Designing a minibinder against a Roadblock/LAMTOR2 domain

The surface covered by the binder consisted of a stretch of β-strand, the loops at either end of it, and parts of the neighbouring helices. It belonged to a Roadblock/LAMTOR2 domain-containing protein from Pseudonocardiaceae. All structures and changes in binding described here were computed, and none was measured.

Target sequence: MLDYDALSTELRKLRDNVAGVTDTIIAAVDGIPIIADSAETIDPAKISALAAADLGIARQAAEVIGLGTLNQTVVFSSRGYMAVYAIGRMALMVVLGDKGLNVGRLLHESRPVIERISSILTS

Starting binder sequence: MKKITSITMIINSDNEVYFVVTIDGVLHAFKVDVDDDDDDYDDFEELFKKLLKRIKEKFGDLEIVF

Modelled complex:
Amino acid sequence: MLDYDALSTELRKLRDNVAGVTDTIIAAVDGIPIIADSAETIDPAKISALAAADLGIARQAAEVIGLGTLNQTVVFSSRGYMAVYAIGRMALMVVLGDKGLNVGRLLHESRPVIERISSILTS
Amino acid sequence: MKKITSITMIINSDNEVYFVVTIDGVLHAFKVDVDDDDDDYDDFEELFKKLLKRIKEKFGDLEIVF
Repeated sequence: MLDYDALSTELRKLRDNVAGVTDTIIAAVDGIPIIADSAETIDPAKISALAAADLGIARQAAEVIGLGTLNQTVVFSSRGYMAVYAIGRMALMVVLGDKGLNVGRLLHESRPVIERISSILTS
Repeated sequence: MKKITSITMIINSDNEVYFVVTIDGVLHAFKVDVDDDDDDYDDFEELFKKLLKRIKEKFGDLEIVF
């Protein structure tokens, strides 16, 4: 049984600790959302599906180009950011950010969060 | 003038930073080194500036179109 309270706590911590984070979602790699800390205007199912597709393409690109094993991606856009993290082989986390996202801070703060989420998902 | 239509940062399991950039419809990968001597956490903006400099050196003047 998944500990949804522990997962929710980790998502809230990330949003509170990193300026510019607007939404976070944990999903299976097939794009099915597990839990979301997101605005009501965000459809977690649609975002999770897009993130899963993005991660799959990025994994293939990393293999073909020779970049090693994919850990995360950050897609840059004029209005914001989408970061996608691999959590083992079966799960992912999506972080959406606005133009004010502190990407360096996100990279730093997300490492321990991903480790804790991975532990929660496998316990 | 060459056009950049996408930029994606990829971090691998060894914490190496790559930017995968589409320039005139062709994918290019650029490894960007993190400077360990810098105590400032404005490093991301400097990484991005390093990326743009390397692209300009290889391809000339650029336009970002996304």

The 66-residue starting binder had no reliably modelled placement on the target. It served as the first working design, and each step made substitutions in the working design and was judged against it.

1. Substituting I to M at position 11 and Y to L at position 18 had essentially no predicted effect. These residues lay in the binder's first and second strands. Neither version settled convincingly on the target, so there were no contacts to compare, and the starting sequence was retained.

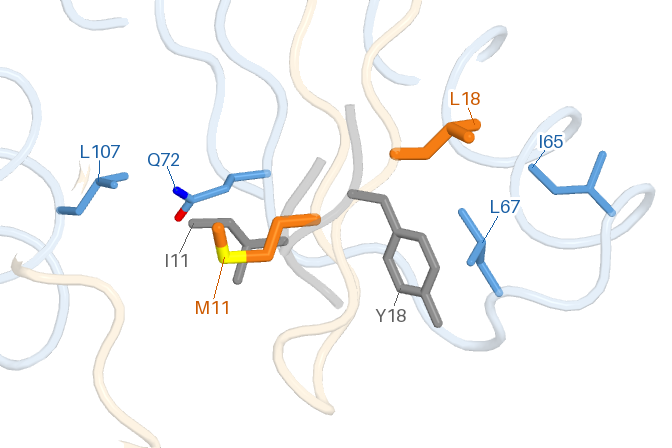
I to M at 11 and Y to L at 18 near target I65, L67, Q72 and L107, with old side chains gray, new ones orange and target residues blue. Only one of the repeated predictions is pictured each time, with dashes for its possible hydrogen bonds; some don't hold up in repeat predictions, and the text doesn't count them.

2. I to L at position 10, together with F to L at position 66, had a large positive predicted effect and gave a new working design. A credible complex appeared. In the first strand, binder L10 rested against target L70 and T73, while the terminal L66 met target F76, S77 and S78. The leucines may have secured opposite ends of the target strand, though their contributions could not be separated.

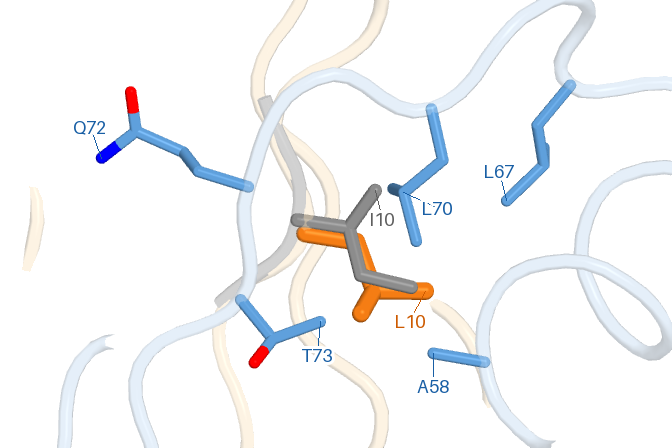
I to L at 10, with target A58, L67, L70, Q72 and T73.

3. The pairing of N to D at position 12 and Y to H at position 18 was expected to hurt greatly and was discarded. Binder N12 had hydrogen-bonded to the backbone of target L67, and binder Y18 had leaned on the same residue. Afterwards the complex could not be modelled reliably. A new charge or a more polar ring may have been unwelcome beside this leucine.

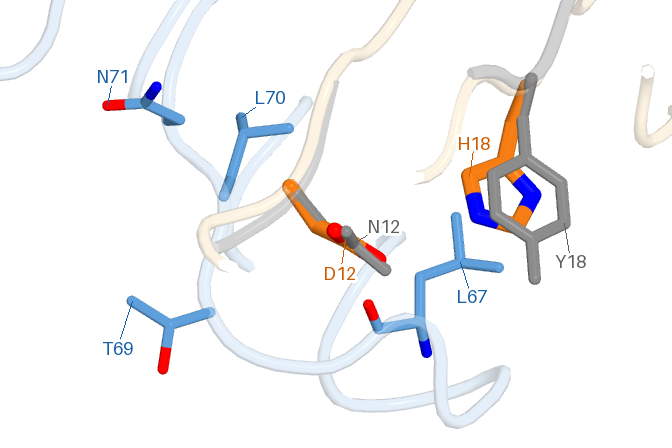
N to D at 12 and Y to H at 18, with target L67, T69, L70 and N71.

4. Three substitutions came together: N to S at position 12, D to Y at position 36 and F to T at position 48. The predicted effect was strongly negative, and the set was dropped. Previously, binder N12 had bonded to the backbone of target L67, the helix residue F48 had touched target F76, and the loop residue D36 had lacked a lasting partner. The variant had no dependable placement, leaving the cause unresolved.

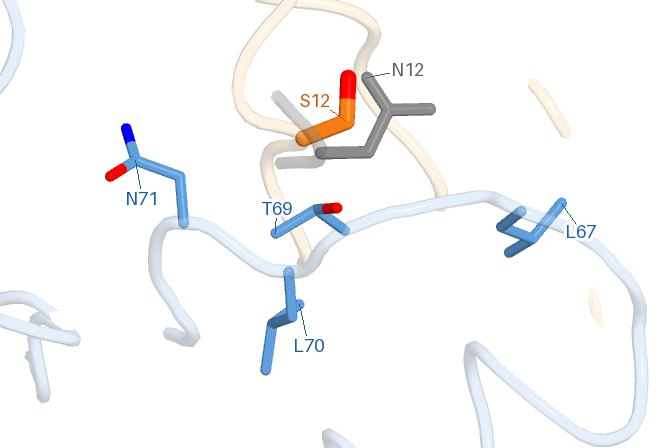
N to S at 12, with target L67, T69, L70 and N71.

5. N to S at position 12, this time with Y to F at position 41, was expected to help, and both were kept. Binder S12 lay against target L67 in place of the former hydrogen bond. In a binder loop, Y41 had only grazed target G104 and H108, whereas F41 packed against target L107 and R111. Losing the hydroxyl perhaps suited the ring to this helix face. Serine at 12 was evidently not enough by itself to explain step 4.

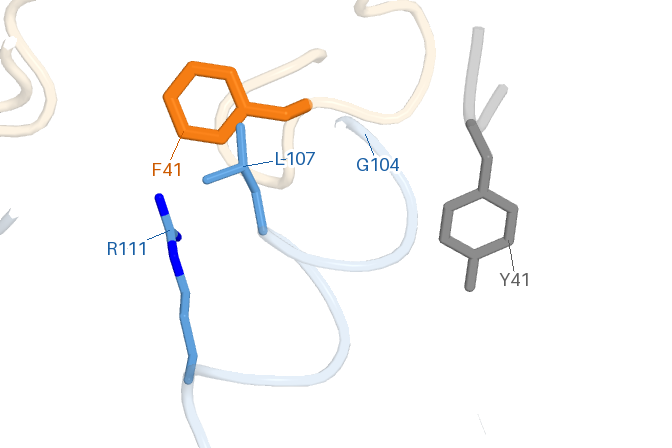
Y to F at 41, with target G104, L107 and R111 and the old binder superimposed on the new pose.

6. With F to Y at position 48, predicted binding was about unchanged. The binder's phenylalanine now only brushed target F76, and tyrosine made fuller contact with it. This brought no evident benefit, and the working design stood.

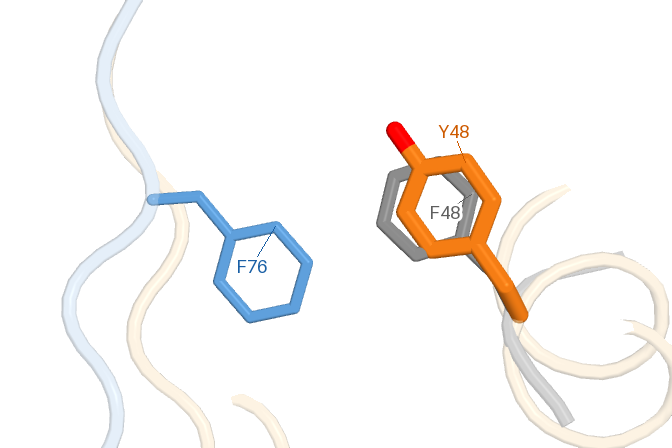
F to Y at 48, with target F76.

7. The predicted effect of I to L at position 7 was negative, so isoleucine stayed. Both residues paired backbone to backbone with target F76 and packed against it. Elsewhere, binder M9 gained contact with that phenylalanine, while binder F44 lost target G104. The contacts offered no clear explanation, although β-branched isoleucine generally favors strand geometry more than leucine does.

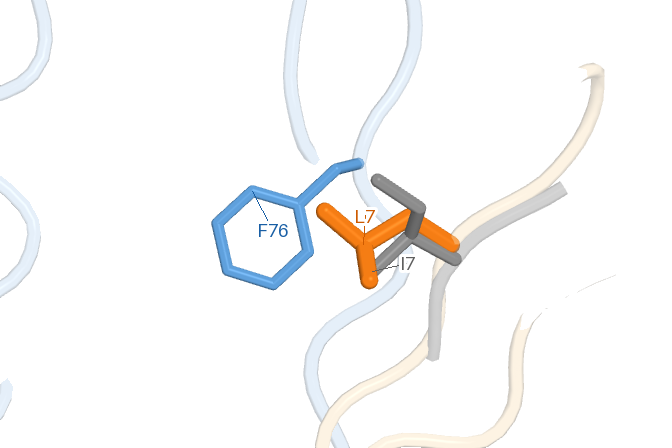
I to L at 7, with target F76.

8. I to H at position 11 and D to E at position 39 were together expected to hurt severely and were not adopted. Histidine preserved the backbone pairing with target N71 and Q72 and added hydrogen bonds to them, but lost isoleucine's contact with target L107. Binder L10 also parted from target T73, and binder N15 from target R111. Either acid at loop position 39 scarcely reached that arginine. The new polar bonds probably did not repay the lost nonpolar packing.

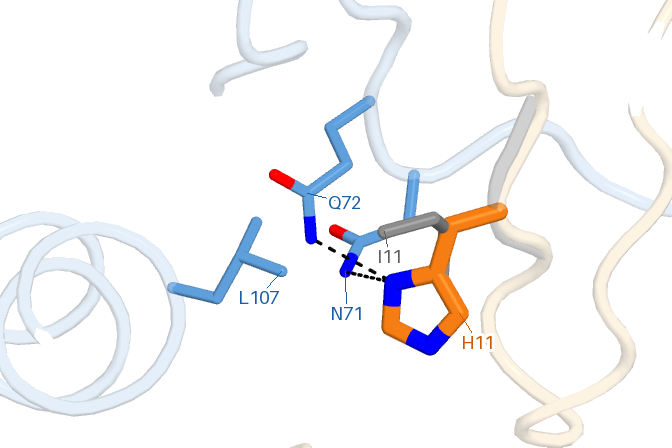
I to H at 11, with target N71, Q72 and L107.

9. S to T at position 12, with A to L at position 29, was predicted to be roughly neutral, and neither was carried forward. Threonine touched target L67 as serine had. In the binder's third strand, L29 reached target I65, which alanine had not, but binder Y18 lost its hold on that residue. One contact seemed simply to have replaced another.

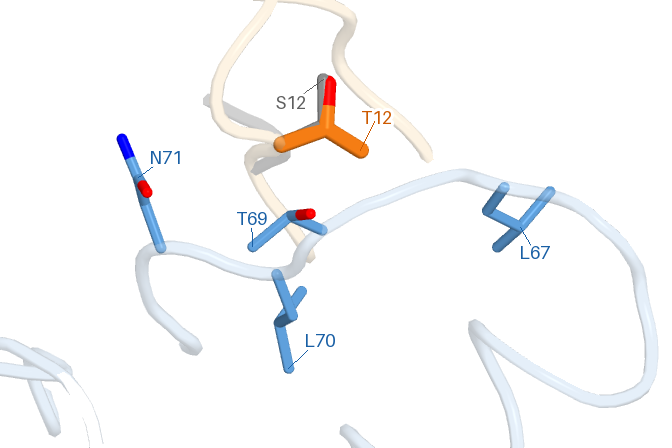
S to T at 12, with target L67, T69, L70 and N71.

10. For I to L at position 7, N to G at position 15 and L to F at position 66, the predicted effect was large and negative, and all were rejected. Position 7 kept its contacts, but glycine removed the second strand's hydrogen bond to target R111, and binder F66 held target F76 and S77 without reaching S78. Binder M9 also lost target L107, and binder F19 lost target F76. These losses plausibly added to the penalty seen in step 7.

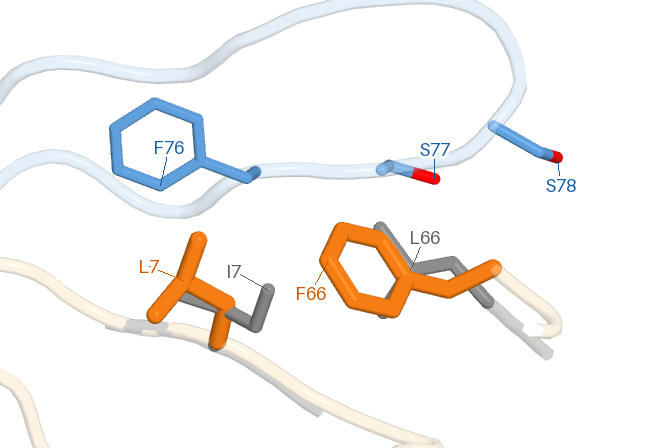
L to F at 66 and I to L at 7, with target F76, S77 and S78.

11. Changing L to V at position 10 and L to M at position 66 was expected to hurt a great deal, and the leucines remained. Binder L10 had nestled among target L67, L70 and T73, and binder L66 against target F76, S77 and S78. Without them, no trustworthy complex formed in the model. Valine may have been too short for its site, but methionine could equally have contributed.

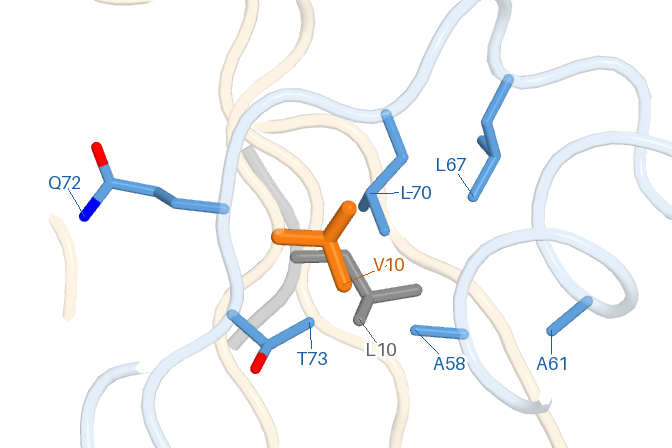
L to V at 10, with target A58, A61, L67, L70, Q72 and T73.

12. S to K at position 13, N to D at position 15 and V to I at position 20 had a positive predicted effect and entered the working design. Lysine maintained the binder loop's backbone pairing and packing with target T69, and position 20 had no persistent target contact in either form. Binder D15 turned the hydrogen bond with target R111 into a salt bridge. This charge pairing was the likeliest source of the gain, though it was not tested alone.

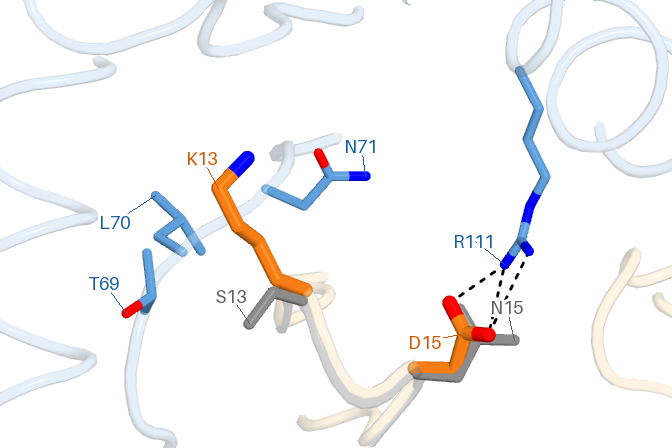
S to K at 13 and N to D at 15, with target T69, L70, N71 and R111.

13. On its own, Y to A at position 18 was expected to help and was retained. Tyrosine had covered target I65 and L67, while alanine touched only the latter. However, binder L10 now reached target A58, binder A29 met target I65, and binder K31 hydrogen-bonded to the backbone of target G66. Removing the ring apparently let the surrounding sheet sit closer.

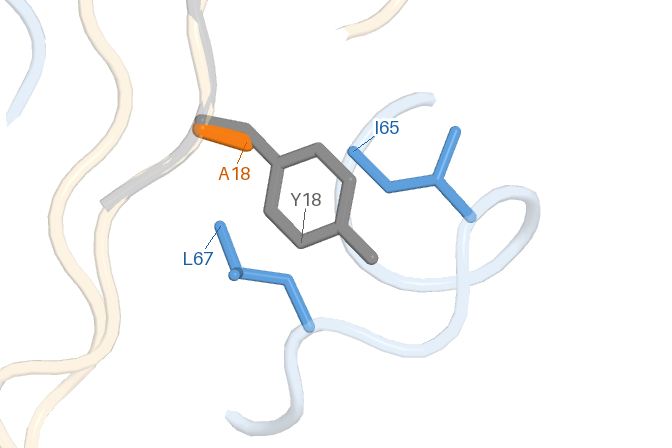
Y to A at 18, with target I65 and L67.

14. When F to T at position 48 was combined with L to F at position 62, the predicted effect was positive, and the working design took both. Threonine still packed against target F76, and position 62, in the binder's fourth strand, stayed clear of the target. Binder D39 lost a hydrogen bond to target R111, and binder F41 lost target L107. The contacts did not account for the gain, but threonine at 48, also present in step 4, was tolerable here.

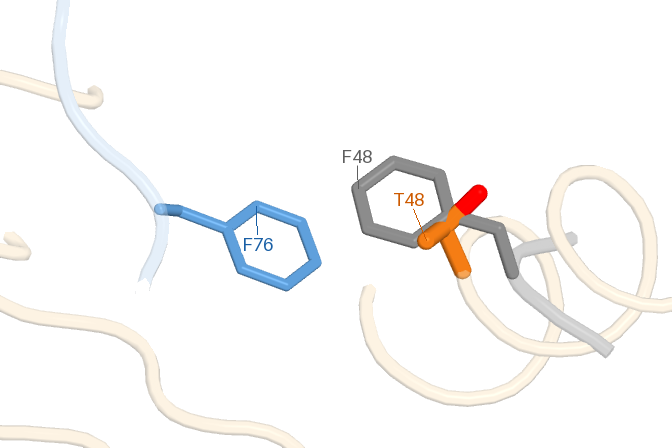
F to T at 48, with target F76.

15. L to F at position 10 and D to F at position 15 were expected to hurt, and the pair was set aside. Binder F10 kept target A58, L70 and T73 but exchanged target L67 for A61. Binder F15 lay against target R111 with no salt bridge. The loss of charge pairing, a poorer fit at position 10, or both could have been responsible.

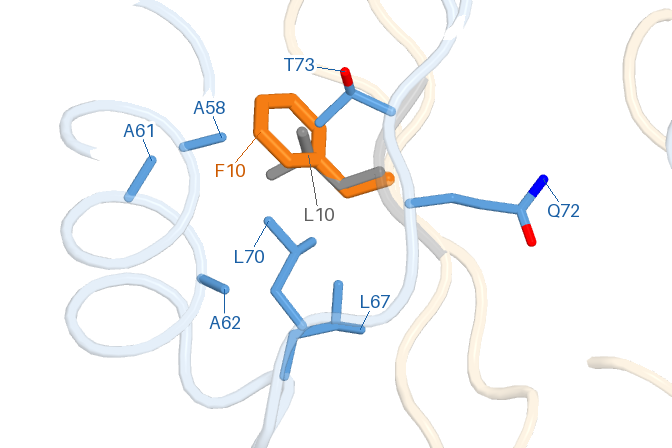
L to F at 10, with target A58, A61, A62, L67, L70, Q72 and T73.

16. D to Y at position 36 and D to P at position 38 produced a positive predicted effect and were carried forward. Neither loop aspartate had engaged the target consistently. Now binder Y36 packed against target L107, and binder P38 against target R111. Binder E16, F41 and F44 gained contacts with target L67, H108 and V74 respectively, while binder M9 and K31 each gave some up. The less polar loop seemed better suited to covering the target helix.

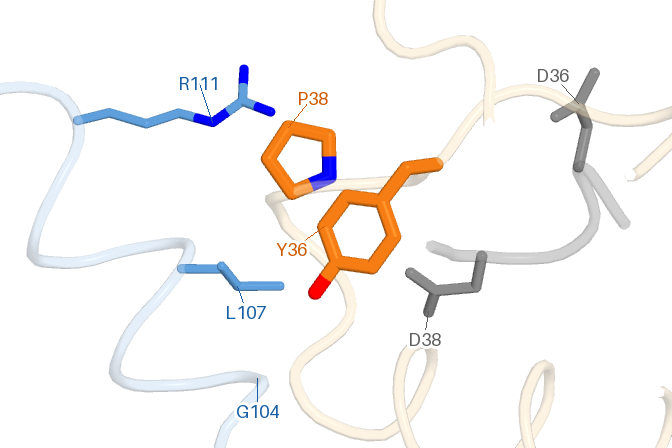
D to Y at 36 and D to P at 38, with target G104, L107 and R111 and the old binder superimposed on the new pose.

17. With K to R at position 13 and A to S at position 18, the predicted effect was negative, and the working design was left alone. Arginine kept the interactions with target T69 but lost lysine's packing on target N71. Serine still touched target L67, placing a hydroxyl near a nonpolar side chain. Binder E16 lost that leucine, and binder F44 lost target V74 and Y81. Either substitution might have loosened the fit.

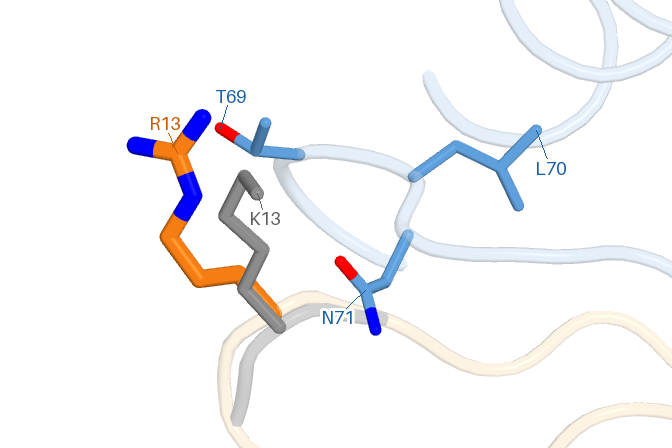
K to R at 13, with target T69, L70 and N71.

The best design overall was the one from step 16. It had a confidently modelled interface and was predicted to bind far better than the starting binder.

Final binder sequence: MKKITSITMLISKDDEVAFIVTIDGVLHAFKVDVDYDPDDFDDFEELTKKLLKRIKEKFGDFEIVL

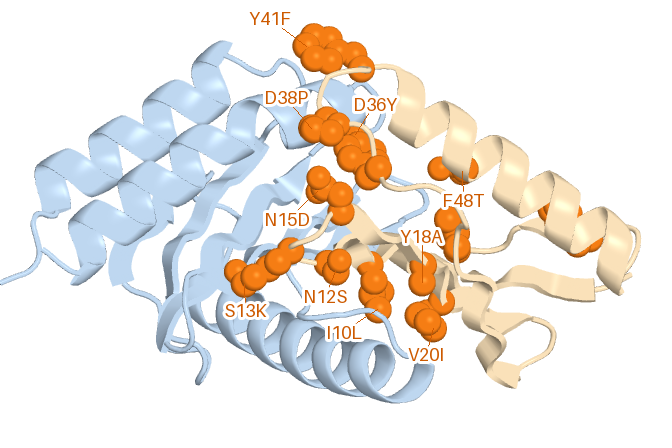
The final complex, with the target pale blue, the binder pale orange and side chains that differ from the start as orange spheres.

The predictions favored an interface built on strand pairing, with the backbones of binder I7, M9, I11 and K13 bonded along the target from F76 back to T69. The preferred side chains there were aliphatic: isoleucine at 7, leucine at 10 against target A58, L67 and L70, and isoleucine at 11 against target L107. Binder F19, F44, T48 and L66 gathered around target F76, with position 48 accepting varied side chains.

Near target L67, the predictions favored small residues, namely alanine at 18 and serine or threonine at 12. On the target helix they favored an acid at 15 opposite R111, along with Y36, P38 and F41 in the binder's loop. Most of these preferences came from combined substitutions and were correspondingly tentative.

The clearest things to avoid were leucine at 7 and a bulky tyrosine at 18. Variants that put histidine at 11, replaced the leucines at 10 or 66, or removed the polar partner of target R111 were also predicted to bind less well, although each carried other changes.